Scientist: A phenylalanine sits in a leucine-rich helix of our target, a bacterial PIN domain-containing protein.

The target sequence is: MSRLRVVLDTNVIVSGIAYPGSIPGKILALWKHGSVEVVLSRYILGETARGLPRLSRIALTAAEIQDLVDGLMFLAAIVEPEGAVDPALRDTADQPILGTLQASRADYLITGDKDLLARSESYPILTPSEFWARHG

The starting nanobody is: QVQLVESGGGLVQPGGSLRLSCAASGFTLSHSAMSWVRQAPGEGFEWVSSINSNGKIIDGDSAKGRFTTSRDDAKNTLYLQMSNLQPEDTGVYYCATMAIRYLSLEYDSWGQGTQVTVSS

Computed backbone of the complex, before any changes:
Amino acid sequence: MSRLRVVLDTNVIVSGIAYPGSIPGKILALWKHGSVEVVLSRYILGETARGLPRLSRIALTAAEIQDLVDGLMFLAAIVEPEGAVDPALRDTADQPILGTLQASRADYLITGDKDLLARSESYPILTPSEFWARHG
Amino acid sequence: QVQLVESGGGLVQPGGSLRLSCAASGFTLSHSAMSWVRQAPGEGFEWVSSINSNGKIIDGDSAKGRFTTSRDDAKNTLYLQMSNLQPEDTGVYYCATMAIRYLSLEYDSWGQGTQVTVSS
């Protein structure tokens, strides 16, 4: 049985880094141990790079942020978003995340974003808690 | 358990070649990002090259143009082909798995290393 492939939304990555004991942090630990394959896109990495400086819990220099993003890019499978625009998504910034899921052929997209989760009848989209309950 | 065993080191003259191997057990090597790292006598660790799970290779400055990293998935083995070796390449060569730990990309599991000595 092959490993699960998952796309991680930006906030799952950021939260997992900031709070290693959280469910997002535990999902990142599955990645560290090779238990899941993680797929990202340059779009998600770019959002991660912009989100990391905003963490009040952790002071990061620009060099540290760049090193961490470079590491994520090296560790993850990288795909470019594809697929048709989904008009049911209210936030156009979510289109590239959904496009990453479509391009990756991943088993799930893991996100807490309510706009993406509203599409879960059409796409395999789970919250971190739902994913952990099934596969954790 | 995860184990990494390096081999293939030895004594070689300047300009010579060696092929290092890193045999992995307890995990599927192609599912992990892997690095070659070396340590010269009395010095800290120097990154040599890395390969990710998709087969993308990034070389450190000391490796560019001279060393080639490769992987044999059927044998669960990582290789470092070294050519045009010079005395400054002398040291213990390790393979290691890589992971993100908190705020940094770190080496997670290490082998015991294999000695490379370049001397006339």

Colleague: Numbering runs sequentially along each chain, without an antibody scheme. All structures and effects of sequence changes here are computed, not measured.

Scientist: What about tyrosine 102 to tryptophan with aspartate 108 to glutamate, in the nanobody's CDR3?

Colleague: The starting design has no reliable placement, so neither residue has known partners. Predicted affinity falls. The new design is also unplaced, leaving no contacts to explain why.

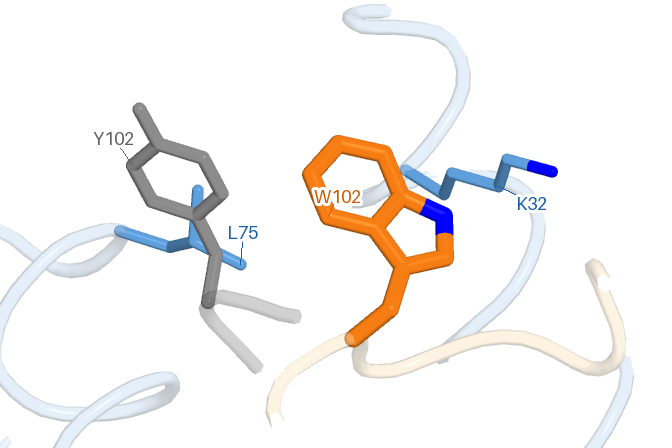
Tyrosine 102 to tryptophan near target Lys32 and Leu75, with the old binder overlaid on the new pose (old side chain gray, new orange, target blue). The close-ups each come from a single predicted structure, whose polar contacts are dashed; a bond that most other predictions lack is treated as absent in the text.

Scientist: And serine 32 to phenylalanine in CDR1, with serine 53 to threonine in CDR2?

Colleague: Again, the old contacts are unknown. Predicted affinity rises, and this design becomes the incumbent, the one to build on. A credible pose appears: binder Phe32 rests against target His33 and Gly34, while Thr53 grazes target Leu75. The ring may supply an anchor, though either replacement could be responsible.

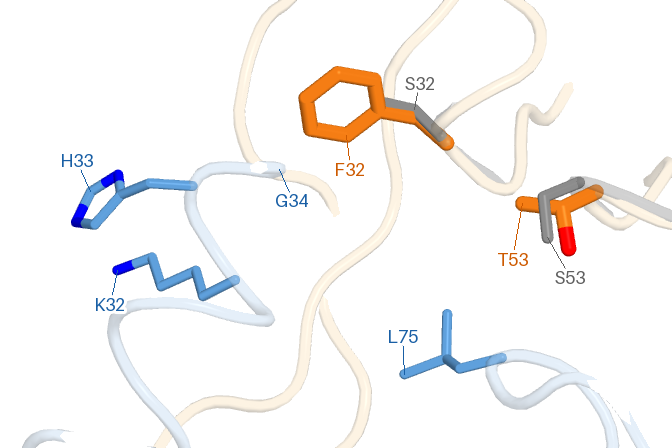
Serine 32 to phenylalanine and serine 53 to threonine, with target Lys32, His33, Gly34 and Leu75.

Scientist: What does asparagine 54 to aspartate do in CDR2?

Colleague: The asparagine brushes target Ala76, Ala77 and Ile78. The replacement is predicted to be harmless but no help, so the incumbent stays. Aspartate settles against Ala77. Binder Ile100 gains target Leu68 while Leu103 loses target Ile17, changes that may cancel.

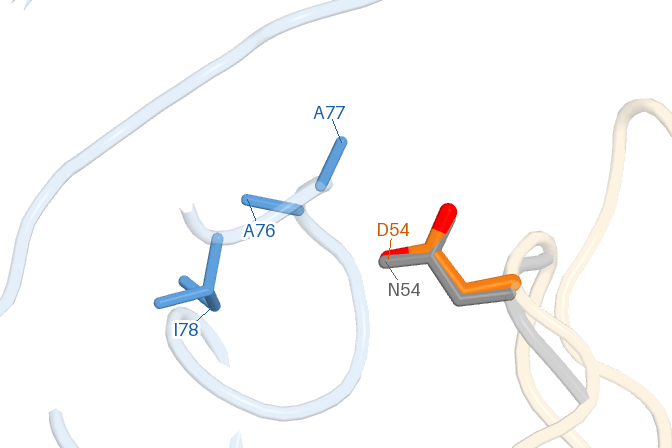
Asparagine 54 to aspartate, with target Ala76, Ala77 and Ile78.

Scientist: How about nearby lysine 56 to serine?

Colleague: The lysine only skims target Phe74. Predicted binding is weaker, and the replacement is dropped. Serine skims the same ring, so contacts don't explain the loss.

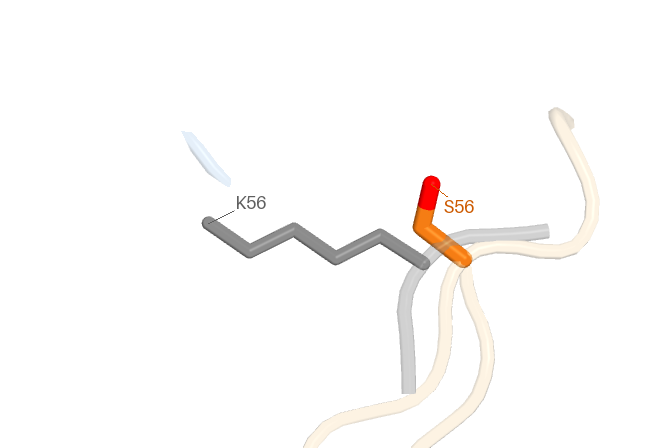
Lysine 56 to serine, with no target residue close enough to draw.

Scientist: Suppose we take aspartate 108 to glutamate alone?

Colleague: The aspartate is just within reach of target Lys32. Predicted affinity is lower, so it stays. Yet the longer glutamate packs against that lysine and forms a salt bridge. An exposed ion pair may not repay the cost of shedding water and fixing flexible side chains.

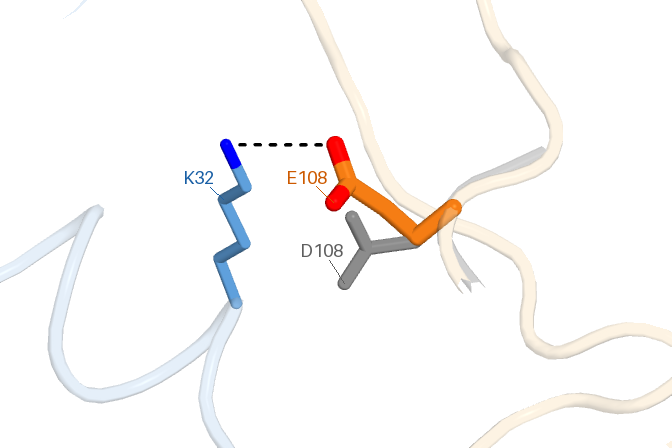
Aspartate 108 to glutamate, with target Lys32.

Scientist: And isoleucine 51 to leucine, in CDR2?

Colleague: The isoleucine has marginal contact with target Phe74. Predicted affinity is essentially unchanged, and the incumbent stands. Leucine, equally large and hydrophobic, makes the same light contact.

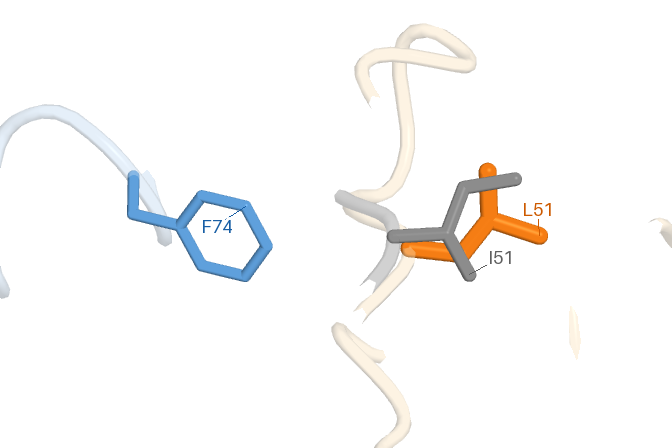
Isoleucine 51 to leucine, with target Phe74.

Scientist: What happens with leucine 103 to tryptophan, in CDR3?

Colleague: The leucine lies against target Ile17 and Ile58. Predicted affinity rises sharply, giving a new incumbent. Tryptophan keeps both partners and adds target Ala18, Leu52, Leu60 and Leu68. Binder Ile100 also gains Leu68, although Tyr102 loses target Pro20. The broad indole probably fills a hydrophobic pocket that leucine only partly occupies.

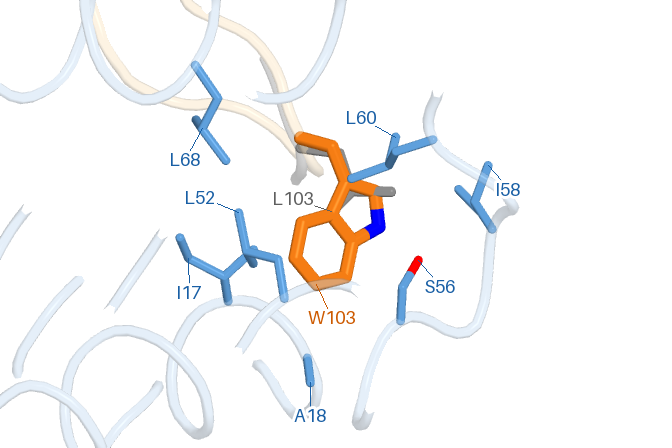
Leucine 103 to tryptophan, with target Ile17, Ala18, Leu52, Ile58, Leu60 and Leu68.

Scientist: What if we pair phenylalanine 32 to histidine with tryptophan 103 to leucine?

Colleague: The phenylalanine contacts target His33 and Gly34, and the tryptophan occupies that pocket. The pair is predicted to be harmful and is set aside. Binder His32 hydrogen-bonds to the backbone of target Lys32 and His33, and His31 to that of Gly34, but Leu103 reaches only target Ile17 and Leu60. Lost hydrophobic burial plausibly outweighs the new bonds, though the histidine's own effect is unclear.

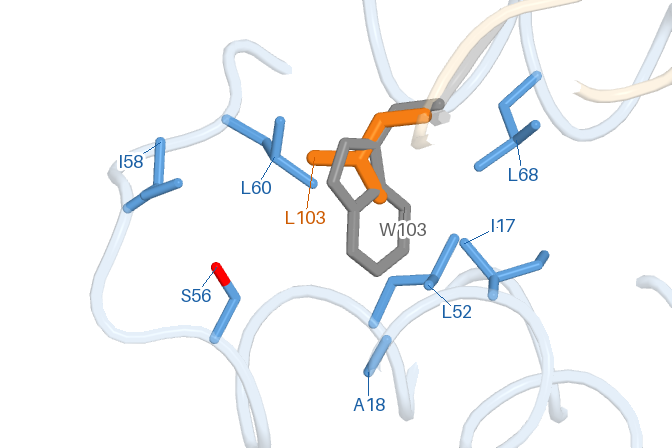
Tryptophan 103 to leucine, with target Ile17, Ala18, Leu52, Ile58, Leu60 and Leu68.

Scientist: How do isoleucine 58 to valine and isoleucine 100 to leucine fare?

Colleague: Binder Ile58, in CDR2, leans on target Phe74, and Ile100, in CDR3, on target Leu68, Leu72 and Leu75. Predicted affinity falls, so both isoleucines remain. Valine keeps Phe74, but leucine retains only Leu68. Isoleucine's branching may fit this helix face better, although valine could share the blame.

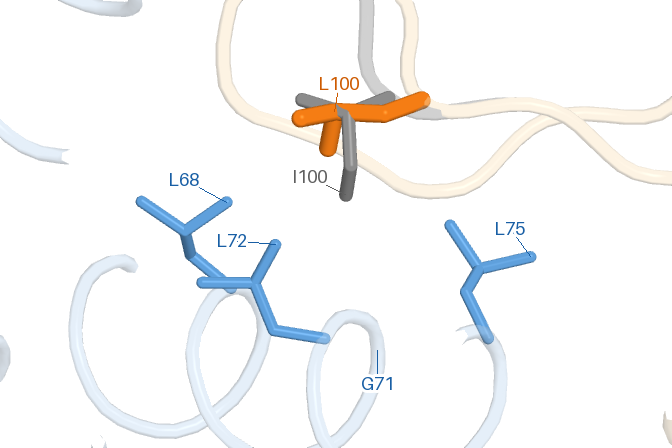
Isoleucine 100 to leucine, with target Leu68, Gly71, Leu72 and Leu75.

Scientist: And isoleucine 58 to valine with serine 104 to aspartate?

Colleague: The isoleucine contacts target Phe74, while the CDR3 serine grazes target Leu68. Predicted binding is much weaker, and the incumbent holds. The nanobody no longer docks convincingly. A charge beside the hydrophobic patch could be costly to bury, but the aspartate isn't tested alone.

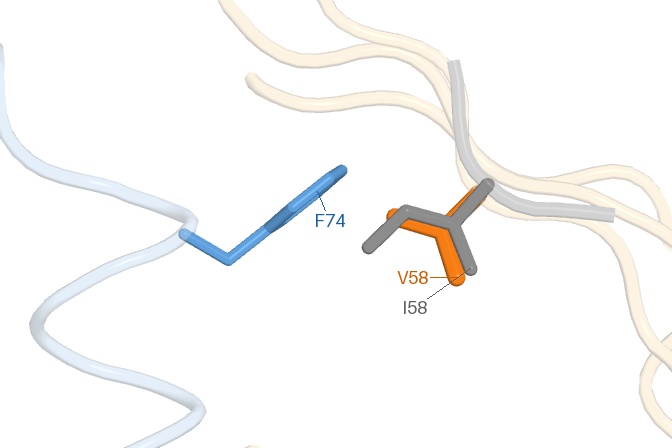
Isoleucine 58 to valine, with target Phe74.

Scientist: What about threonine 53 to leucine with leucine 105 to phenylalanine?

Colleague: The threonine brushes target Leu75, and the CDR3 leucine covers target Gly71 and Leu75. Predicted affinity is lower, so neither is kept. Binder Leu53 now presses on Leu75, Phe105 adds target Leu68, and Glu106 forms a salt bridge with target Lys32. These gains don't explain the result; crowding against the helix is one possibility.

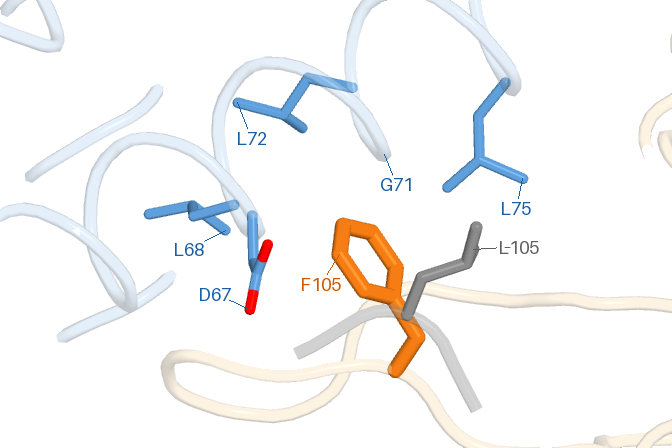
Leucine 105 to phenylalanine, with target Asp67, Leu68, Gly71, Leu72 and Leu75.

Scientist: And methionine 98 to isoleucine with leucine 105 to tyrosine, both in CDR3?

Colleague: The methionine meets target Phe74, and the leucine sits over Gly71 and Leu75. Predicted affinity falls steeply, leaving the incumbent in place. No dependable pose remains. Both designs with a ring at 105 lose ground, suggesting limited room, but each carries another replacement.

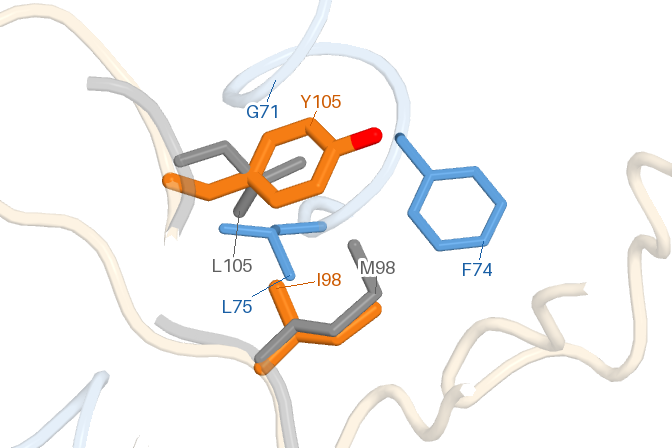
Leucine 105 to tyrosine and methionine 98 to isoleucine, with target Gly71, Phe74 and Leu75.

Scientist: In CDR1, what do threonine 28 to proline and histidine 31 to asparagine do?

Colleague: The threonine has no consistent partner, while the histidine packs against target Arg3 and hydrogen-bonds to it. Predicted affinity holds about level, and the incumbent stays. Proline is likewise uninvolved. Asparagine preserves the Arg3 contacts and adds a bond to the target's Gly34 backbone, so either polar side chain seems adequate.

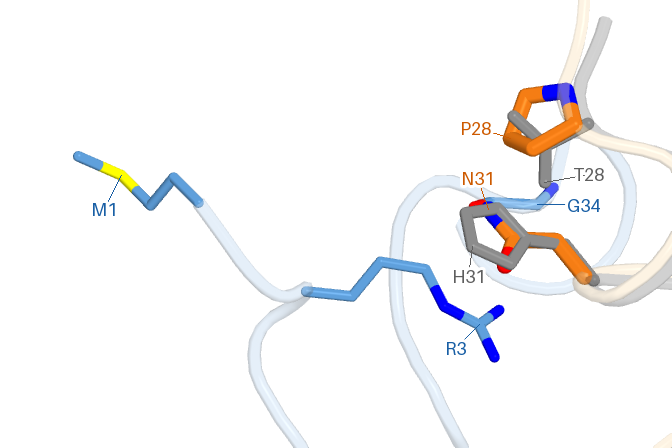
Histidine 31 to asparagine and threonine 28 to proline, with target Met1, Arg3 and Gly34.

Scientist: How about isoleucine 58 to arginine with alanine 99 to phenylalanine?

Colleague: The isoleucine rests on target Phe74, and the CDR3 alanine against target Lys32. Predicted binding is far stronger, making this the incumbent. Arginine keeps Phe74, though binder Met98 loses it. Phe99 spans target Leu28, Trp31, Lys32 and Leu75, probably filling a hydrophobic hollow that alanine leaves empty. Arginine may contribute too, since its flat, charged end suits aromatic rings.

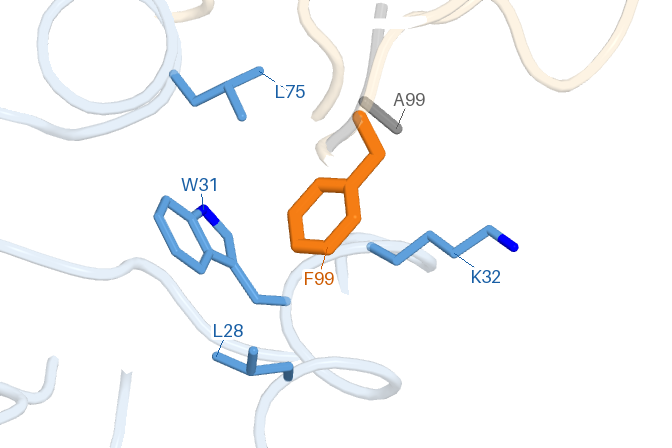
Alanine 99 to phenylalanine, with target Leu28, Trp31, Lys32 and Leu75.

Scientist: What does tryptophan 103 to leucine do by itself here?

Colleague: The tryptophan's pocket contacts now include target Val14 and Ser56. Predicted affinity falls, so it stays. Leucine touches only target Leu60, and binder Ile100 loses target Ile17 and Leu72. This isolated reversal supports the indole's value and suggests that it also steadies neighboring packing.

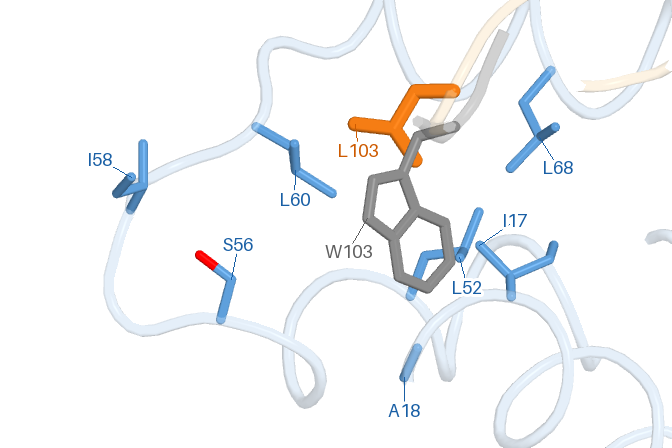
Tryptophan 103 to leucine, with target Ile17, Ala18, Leu52, Ser56, Ile58, Leu60 and Leu68.

Scientist: And alanine 33 to isoleucine in CDR1, with isoleucine 51 to alanine?

Colleague: The alanine sits against target Phe74, which the isoleucine scarcely reaches. The pair is predicted to be very harmful and is discarded. Binder Ile33 adds target Leu75, while Ala51 still grazes Phe74. Contacts don't settle the cause: Ile33 may crowd the helix, or Ala51 may leave CDR2 poorly supported.

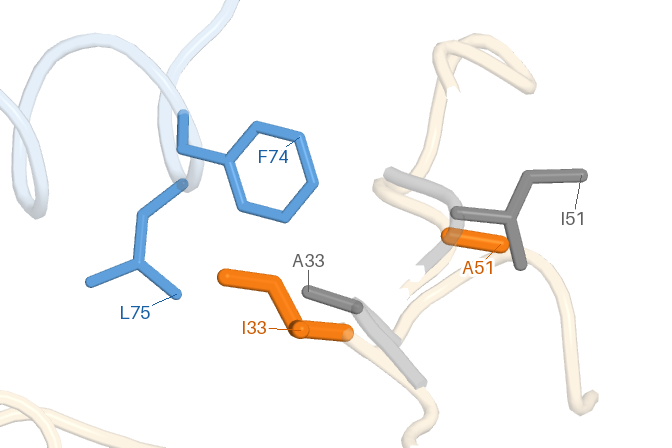
Alanine 33 to isoleucine and isoleucine 51 to alanine, with target Phe74 and Leu75.

Scientist: Which design comes out best overall?

Colleague: The one carrying Phe32, Thr53, Arg58, Phe99 and Trp103. It has a confidently modelled interface and far higher predicted affinity than the start.

Its sequence is: QVQLVESGGGLVQPGGSLRLSCAASGFTLSHFAMSWVRQAPGEGFEWVSSINTNGKIRDGDSAKGRFTTSRDDAKNTLYLQMSNLQPEDTGVYYCATMFIRYWSLEYDSWGQGTQVTVSS

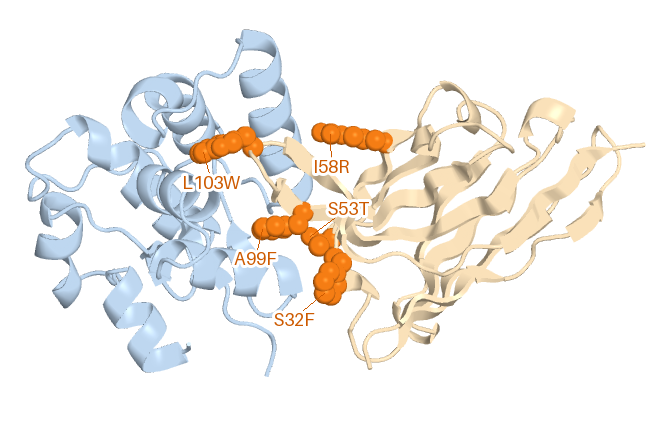
The final complex, with the target pale blue, the binder pale orange and the changed side chains as orange spheres.

Scientist: So what does this target want from a binder?

Colleague: The predictions favor large aromatics in hydrophobic recesses. The clearest case is binder Trp103, among target Ile17, Leu52, Leu60 and Leu68, followed by Phe99 beside target Leu28 and Trp31. Aliphatic Ile100 and Leu105 cover the target helix around Gly71 and Leu75.

Binder Ala33, Ser50, Asn52 and Arg58 surround target Phe74, with Asn52 bonding to its backbone. At the rim, the favored design has Phe32 against target His33, a polar residue at 31 facing target Arg3, and Asp108 forming a salt bridge with target Lys32.

The predictions disfavor shrinking binder 103, serine at 56 and glutamate at 108. Less certainly, since these come paired, they argue against leucine at 100, aspartate at 104, rings at 105, bulk at 33 and alanine at 51. Extra contacts alone don't ensure stronger predicted binding; bulk seems to pay where the target has room for it.